# Nanobody variants against a bacterial TIGR02265 family protein

The surface covered by the nanobody on this bacterial TIGR02265 family protein was mostly helical, with contributions from neighbouring strands and loops. It mixed aromatic and aliphatic side chains with threonines and charged residues. All structures and binding outcomes were computed, and none was tested by experiment.

Target sequence: MEVKGVAFLARQQMVAEEHGEQAWRTFMEEMKKREPVFAQPVLPVTRLPVDAFLRLNEALLKRFYGGDPTTWWHFGVKSAEYALGKGQLKAMFSPGDFRRFLFFTPGIWKGYFTEGSIEVQPGTGSTDLRILGVPKPHVYFELSVMGFAAGGLTALGAKDLKHEVLKGFAKGDPEVFYRFNVS

Starting nanobody (VHH) sequence: EVQLVESGGGLVQPGGSLRLSCAASGFTISDYFMSWVRQAPGKGLEWIGTIDVAGQIFYNPSLKSLVTISRDNSKNTLYLQMNSLRAEDTATYYCAALDYLKSRGRRLGLVYWGQGTTVTVSS

Predicted complex (target, then binder):
């Protein structure tokens, strides 16, 4: 399983923004010693081993966020806000148009990762979101994707957003299943 | 006005147990991810665990066997049960809230922080 370099660059930008460019450079100097793949420049189209990317994301939590994995949810929210405000989704949505948003997540996943998938199942007053076929489950996928989902729905005007966790990598399940309820 | 007030800290002997409380006002804790974080003297902040809005709990793996997080939504209160306490567990303990819907955090991405309660583990 591989991940595109655009995912790494997004994390670099968020951490550097919150903690400073020099702190990020110092962190990456240490990461290069442990993960040789980062010794070369990472471009948006660079293919990275997903295990190296996940170890980097664990290390940045420990270094900058006290080890708190709900930081990955926060990163997901920031990613959705950027995509809708300044990024690739800006022209595709109007304020209040949140019901279509989750249907873009399968395509976004395929743009980032070489394995696994996202499935979206609409219902009355709710929408089911699943992460399937990840060879090596990791809480990063669960929290970053579901943070992206929650952040995007909210940014587009969803009210009284709640969710249920029916399955999760954090629970030890082989897949993730959240139900988002909106009014 | 949002307020988080931790209580239940104090002096405890090694091997002892302690229950910390965090009373919230000005917001509903079940609408936020609620976290416990500690800071030992001269050390950085260390995340203990987080309970999400769906009731799922994430623990720091190095502390998981020693701590239990719970909340009582009817009292708008978060709890931290600590067992088998050691001298290295001496710290100021904070509760904090993550806005899980908007990117408006400050320290560690957390938007609301309590003033902390001090736990001293000493014989």
């Amino acid at each position: 399983m591989e991940v595109k370099g655009v995912a790494f660059l997004a994390r670099q930008q968020m951490v550097a923004e919150e903690h400073g460019e020099q702190a990020w450079r110092t962190f990456m100097e240490e990461m290069k010693k442990r993960e040789p793949v980062f010794a070369q420049p990472v471009l948006p189209v660079t293919r990275l081993p997903v295990d190296a990317f996940l170890r980097l994301n664990e290390a940045l939590l420990k270094r900058f966020y006290g080890g708190d994995p709900t930081t990955w949810w926060h990163f997901g929210v920031k990613s959705a806000e950027y995509a809708l405000g300044k990024g690739q989704l800006k022209a595709m949505f109007s304020p209040g148009d949140f019901r279509r948003f989750l249907f873009f997540t399968p395509g976004i996943w395929k743009g980032y990762f070489t394995e696994g998938s996202i499935e979206v199942q609409p219902g009355t007053g709710s929408t089911d979101l699943r992460i399937l076929g990840v060879p090596k489950p990791h809480v990063y996928f669960e929290l970053s994707v579901m943070g992206f989902a929650a952040g995007g729905l909210t940014a587009l005007g969803a009210k009284d957003l709640k969710h249920e966790v029916l399955k999760g990598f954090a629970k030890g399940d082989p897949e993730v299943f959240y139900r988002f309820n909106v009014s | 006005e949002v307020q988080l007030v931790e209580s239940g800290g104090g002096l405890v002997q090694p091997g002892g147990s302690l229950r910390l409380s965090c009373a919230a006002s000005g917001f509903t804790i079940s609408d936020y991810f609620m976290s416990w974080v500690r800071q030992a003297p001269g050390k950085g902040l260390e995340w203990i665990g987080t309970i999400d809005v769906a009731g799922q709990i994430f623990y720091n793996p190095s502390l998981k066997s020693l701590v239990t997080i719970s909340r009582d939504n009817s009292k708008n209160t978060l709890y931290l049960q600590m067992n088998s306490l050691r001298a290295e567990d001496t710290a100021t303990y904070y509760c904090a809230a993550l806005d899980y819907l908007k990117s408006r955090g400050r320290r560690l991405g957390l938007v609301y922080w309590g003033q902390g309660t001090t736990v001293t583990v000493s014989s």

Residues were numbered sequentially along each chain, without an antibody numbering scheme. Each round changed the incumbent, the best design up to that point, and was ranked against it. All changes were in the binder, whose recognition loops are called CDR1, CDR2 and CDR3.

## CDR3 and CDR2 against the target's threonines

Round 1 made the CDR3 change Leu101Met, and the binder's predicted hold on the target was far weaker. Methionine lay against target Thr154 and Leu161, just as leucine had. Elsewhere, binder Asp31 gained a salt bridge to target Lys162, while the binder's framework residue Trp47 lost its backbone hydrogen bond with target Gly66. Branched leucine may have fitted better than flexible methionine, but the local contacts did not explain so large a drop.

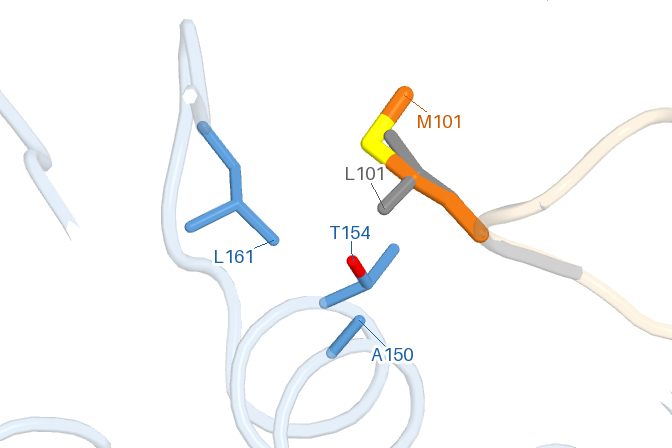
Leu101Met beside target Ala150, Thr154 and Leu161, with the old side chain in gray, the new one in orange and target residues in blue. The close-ups each come from a single predicted structure, whose polar contacts are dashed; the discussion ignores those that don't recur across predictions.

The Thr50Leu variant of round 2 was predicted to associate far less readily than the incumbent. Binder Thr50, in CDR2, had rested against target Thr70, and with leucine there the complex could not be modelled reliably. Leucine is larger and lacks a hydroxyl, which may have suited the polar surroundings of target Asp68 and Thr70 poorly.

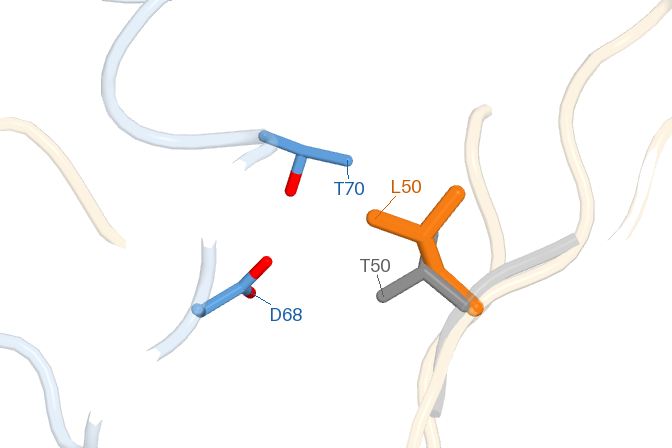
Thr50Leu laid onto the earlier design's pose, near target Asp68 and Thr70.

## Loop contacts across the helices and strands

Round 3 combined Phe33Tyr in CDR1 with Val53Trp and Gln56Tyr in CDR2, and predicted binding moved sharply downward. In the incumbent, Phe33 had contacted target Thr70 and Trp73, Val53 had grazed target His163, and Gln56 had leaned on target Lys171. The variant had no dependable placement. All three side chains grew, so crowding was plausible, although no single change could be blamed.

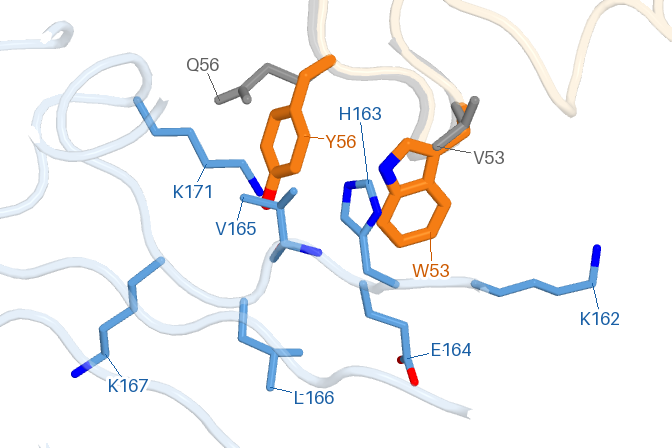
Gln56Tyr and Val53Trp superimposed on the earlier pose, alongside target Lys162 through Lys167 and Lys171.

In round 4, Ala54Gly in CDR2 with Leu98Pro and Lys102Gly in CDR3 gave a large loss of predicted affinity. Binder Ala54 had met target Val165, Leu98 had brushed target Thr70 and His74, and Lys102 had lain against target Thr154. No convincing complex emerged. Glycine removes packing surface and loosens a loop, whereas proline restricts the backbone, and either effect could have contributed.

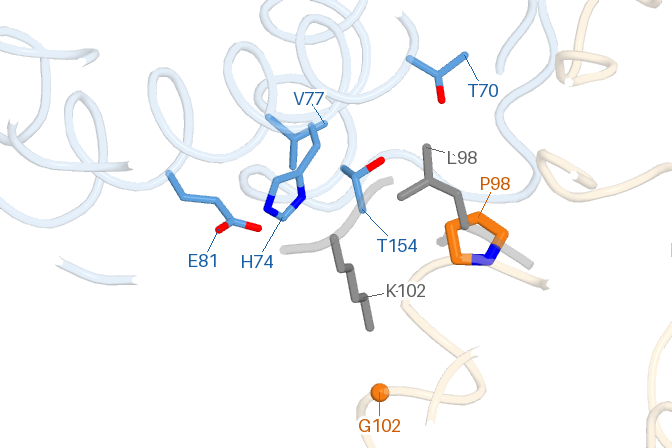
Leu98Pro and Lys102Gly on the earlier pose, with target Thr70, His74, Val77, Glu81 and Thr154.

With Gln56Ser, Tyr100Phe and Lys102Arg in round 5, expected affinity sank far below the incumbent's. Binder Tyr100, in CDR3, had packed against target Trp73 and His163, with its backbone hydrogen-bonded to that tryptophan. The variant's contacts could not be established. Its changes removed the tyrosine hydroxyl, shortened the reach toward target Lys171 and put a bulkier cation by target Thr154, but these effects were not separable.

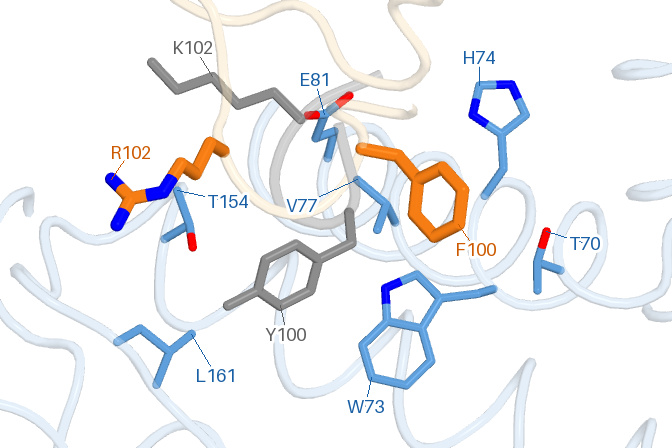
Tyr100Phe and Lys102Arg on the earlier pose, among target residues including Trp73, His74, Thr154 and Leu161.

Round 6 introduced Thr50Asn alone, and the modelled hold on the target was far weaker. As with leucine, the contact with target Thr70 gave way to an uncertain pose. Because both a polar and a nonpolar replacement fared badly, threonine's small, branched shape probably mattered more than polarity alone.

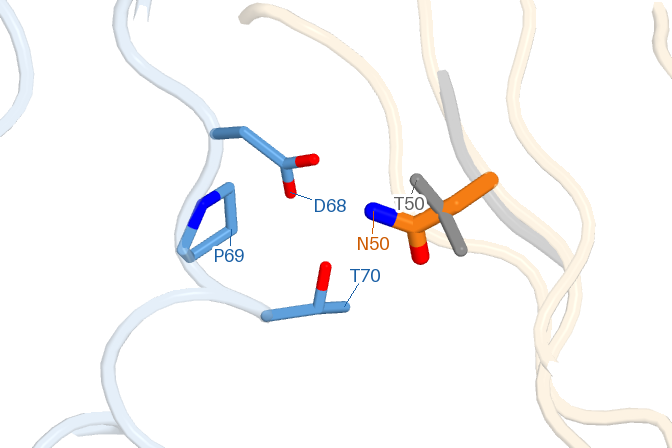
Thr50Asn overlaid on the earlier pose, beside target Asp68, Pro69 and Thr70.

The round 7 variant, carrying Phe33Glu, Tyr100Arg and Ser103Asp, was predicted to engage the target much less readily. Binder Ser103, in CDR3, had touched target Lys78 and hydrogen-bonded to target Glu81 through its backbone and side chain. No reliable pose remained. Aspartate might have repelled that glutamate, while the other changes put charges where aromatic rings had covered target Trp73.

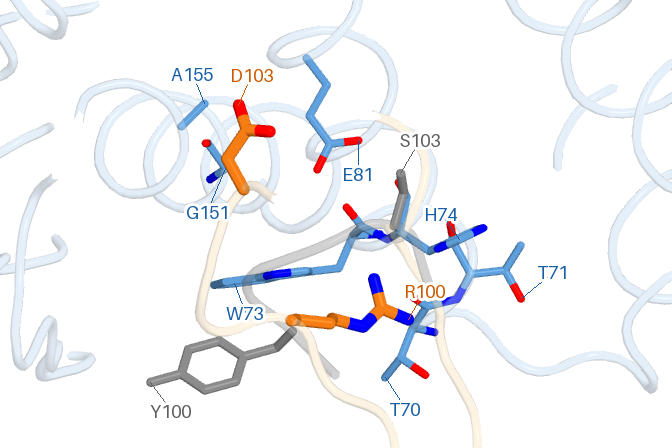
Tyr100Arg and Ser103Asp on the earlier pose, with target residues including Thr70, Trp73, His74 and Glu81.

In round 8, Gln56Thr sent predicted binding downward. Glutamine had packed against target Lys171, whereas threonine only skimmed that lysine and target Val165. Both side chains are polar and uncharged, so the shorter reach of threonine was the likelier cause.

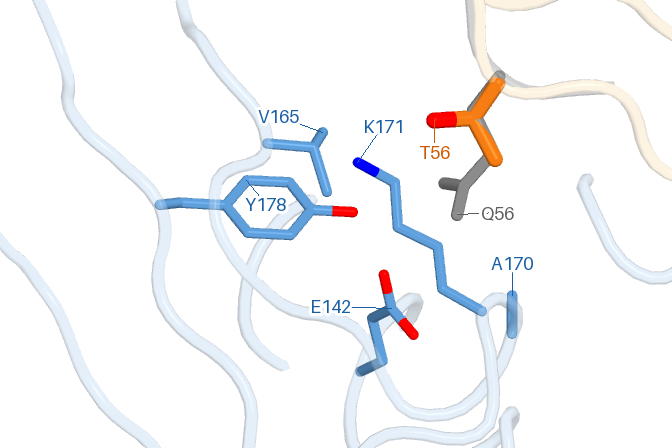
Gln56Thr near target Glu142, Val165, Ala170, Lys171 and Tyr178.

Round 9 brought Asp52Trp, Leu98Gln and Ser103Asp together, with a large loss of predicted affinity. Binder Asp52, in CDR2, had made only glancing contact with target Val165, as had binder Leu98 with target Thr70 and His74. The variant could not be placed with confidence. An acid facing target Glu81 was again a possible liability, though the bulky tryptophan or the polar glutamine could also have been responsible.

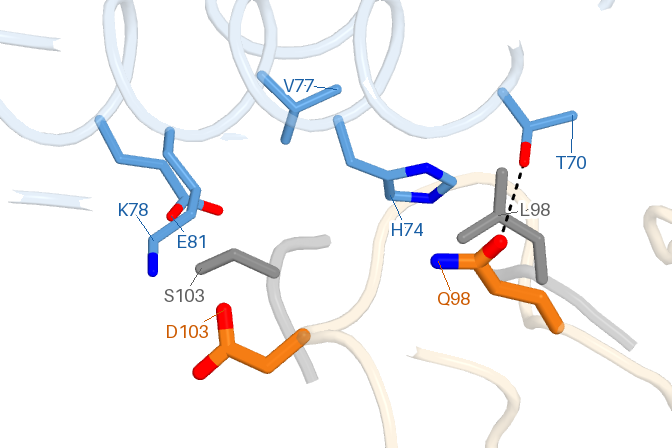
Ser103Asp and Leu98Gln with target Thr70, His74, Val77, Lys78 and Glu81.

## The aromatic contacts around target Thr70 and Trp73

With Phe33Leu, Leu98Met and Tyr100Asp in round 10, computed affinity fell far below the incumbent's. The changes removed the binder rings that had met target Trp73 and altered the light contact with target Thr70 and His74, leaving no trustworthy pose. A short, charged aspartate seemed a poor substitute for tyrosine against tryptophan, but it was not tested alone.

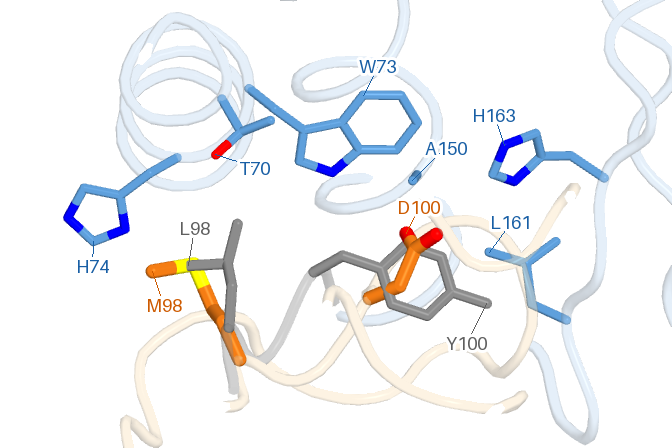
Tyr100Asp and Leu98Met on the earlier pose, near target Thr70, Trp73, His74, Ala150, Leu161 and His163.

Round 11 made the single change Phe33Ser, and the binder's predicted hold was stronger. Serine gave up the ring's packing against target Thr70 and Trp73 and made no lasting contact of its own. Binder Thr50 gained a hydrogen bond to target Asp68 and binder Gln56 reached target Val165, while binder Trp47 lost its backbone bond with target Gly66. The smaller residue may have let its neighbours settle differently. This variant became the incumbent.

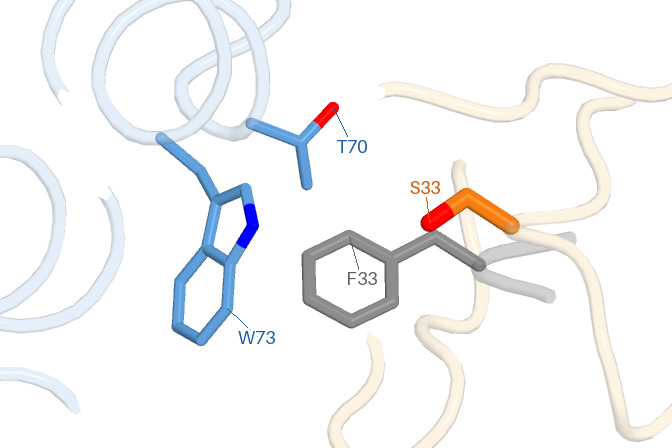
Phe33Ser beside target Thr70 and Trp73.

The round 12 variant added Phe58Tyr in CDR2 and Tyr100Ala and Gly105Arg in CDR3, and was predicted to associate far less readily. In the incumbent, Phe58 had covered target Pro69, Thr70, Leu143 and Ala170, while Tyr100 had met target Thr70, Trp73 and His74. Binder Gly105 had had no stable partner. The pose shifted, and none of the new side chains held a steady contact. Losing the ring at binder position 100 was a plausible cause, though the other changes could not be excluded.

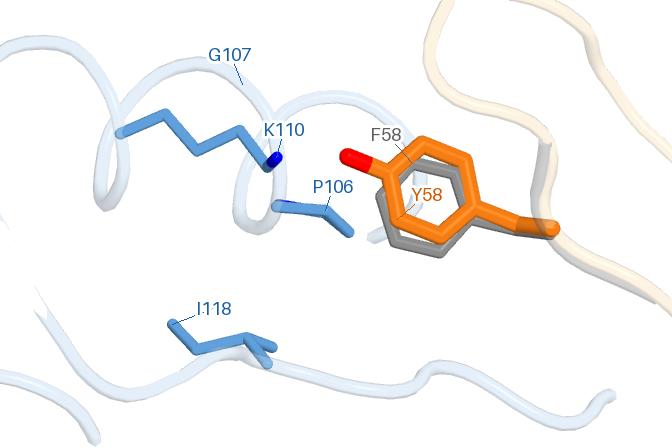
Phe58Tyr with the old binder laid onto the new pose, near target Pro106, Gly107, Lys110 and Ile118.

## The flanks of the site and the CDR2 face

Round 13 combined Asp31Ser and Ser33Phe in CDR1 with Leu108Gly in CDR3, and predicted binding moved upward. Binder position 31 made no persistent contact before or after, and the restored Phe33 again met target Thr70 and Trp73. Binder Leu108 had rested on target His74, whereas glycine formed a backbone hydrogen bond to target Glu18, perhaps because losing the side chain let the loop approach.

The bond between binder Trp47 and target Gly66 returned, the contacts gained in round 11 disappeared, and binder Phe58 left target Pro69. No change could be credited alone, and all three were carried forward in the new incumbent.

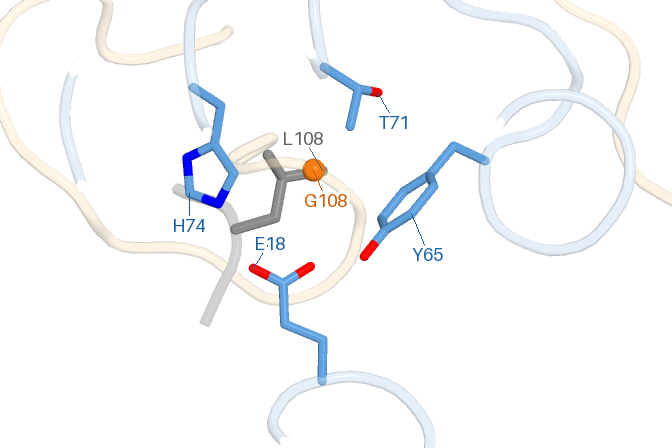
Leu108Gly with target Glu18, Tyr65, Thr71 and His74.

In round 14, Ala54Phe produced a large loss of predicted affinity. Alanine had lightly touched target His163 and Val165. Phenylalanine packed against that histidine, but binder Tyr100 lost the hydrogen bond it made in the incumbent to the backbone of target Leu161. Since the tyrosine also contacted target His163, the added ring may have disturbed its seating.

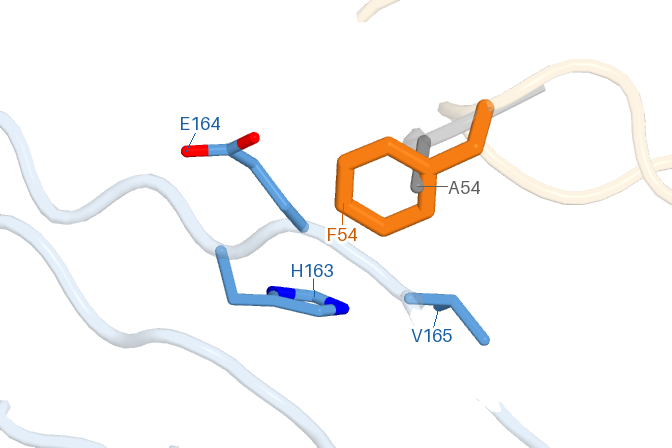
Ala54Phe next to target His163, Glu164 and Val165.

With Thr50Gln, Tyr100Asn and Ser103Pro in round 15, expected affinity dropped far below the incumbent's. The original residues had engaged target Thr70, Trp73 and Glu81, respectively, and the variant yielded no credible complex. Glutamine added length, asparagine removed a ring, and proline lacked the hydroxyl and backbone NH with which serine can bond to glutamate. Any of these could have hurt.

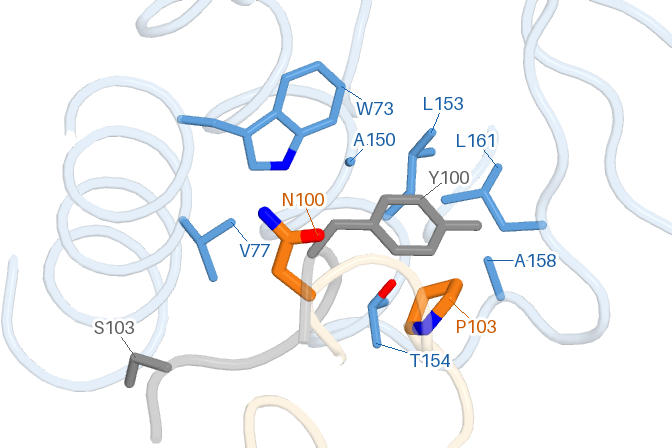
Tyr100Asn and Ser103Pro on the earlier pose, among target residues including Trp73, Val77, Thr154 and Leu161.

Round 16 applied Phe33Leu, Gln56Tyr and Leu98Ser, and the modelled hold was far weaker. Where glutamine had met target Lys171, binder Tyr56 spread over target Val165, Ala170 and Lys171 and hydrogen-bonded to the backbone of the latter two. However, binder Leu33 kept target Thr70 without reaching Trp73, and binder Ser98 lost leucine's light contacts.

Elsewhere, binder Ala54 settled against target His163, but the bonds from binder Tyr100 to target Leu161 and from binder Gly108 to target Glu18 were lost. The richer CDR2 contacts apparently did not offset these losses.

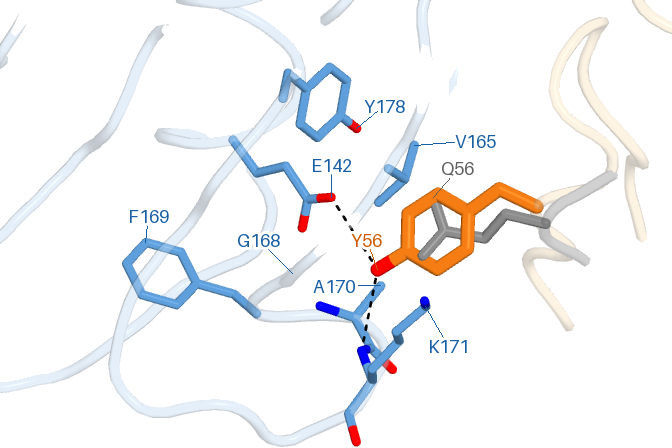
Gln56Tyr among target residues including Val165, Ala170, Lys171 and Tyr178.

The Ser35Asn variant of round 17 was predicted to associate about as readily as the incumbent. This CDR1 serine had grazed target Asp68, and asparagine grazed target Thr70 as well. Such marginal contact probably left room for either small polar residue. The change was not carried forward.

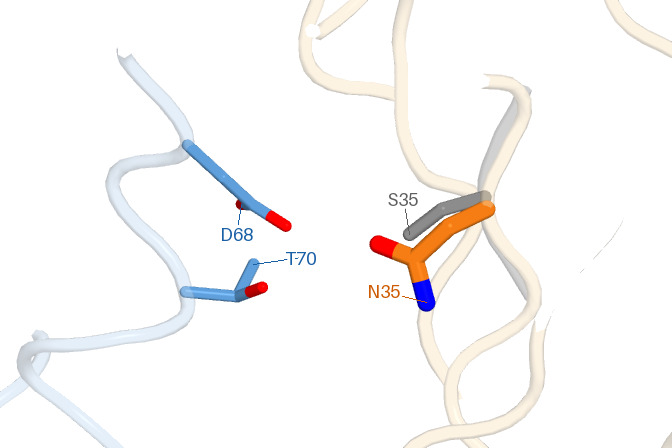
Ser35Asn beside target Asp68 and Thr70.

## The interface as a whole

The round 13 variant ranked highest in the series, with far better predicted binding than the start and a confidently modelled interface. Because binder Phe33 had been restored, it differed from the start only by Asp31Ser and Leu108Gly.

Final nanobody sequence: EVQLVESGGGLVQPGGSLRLSCAASGFTISSYFMSWVRQAPGKGLEWIGTIDVAGQIFYNPSLKSLVTISRDNSKNTLYLQMNSLRAEDTATYYCAALDYLKSRGRRGGLVYWGQGTTVTVSS

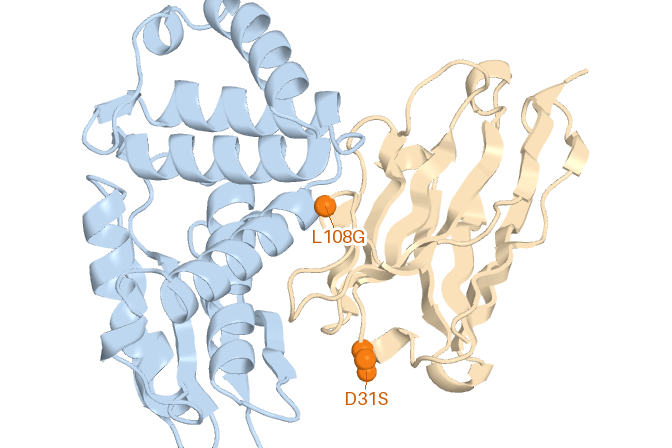
The whole final complex, with the target in pale blue, the binder in pale orange and the Asp31Ser and Leu108Gly positions as orange spheres.

The predictions favored a CDR3 with tyrosine at position 100, whose ring met target Trp73 and His163 and whose hydroxyl could bond to the backbone of target Leu161. Beside it, binder Leu101 and Lys102 covered target Thr154, and a small hydrogen-bond donor, binder Ser103, faced target Glu81. Glycine at binder position 108, bonded to target Glu18, was favored together with serine at 31. Of these positions, only 101 was changed alone, and there leucine outranked methionine.

Elsewhere in the binder, the favored design kept framework Trp47 against target Gly66 through Pro69, compact Thr50 against target Thr70, the longer Gln56 against target Lys171, and hydrophobic Phe58 against target Leu143 and Ala170. Binder position 33 accommodated phenylalanine or serine, and position 35 serine or asparagine. The predictions disfavored larger side chains at binder position 50, a bulky ring at 54 and shortening at 56. On the weaker evidence of combined changes, they also disfavored replacing binder Tyr100 or placing an acid or proline opposite target Glu81.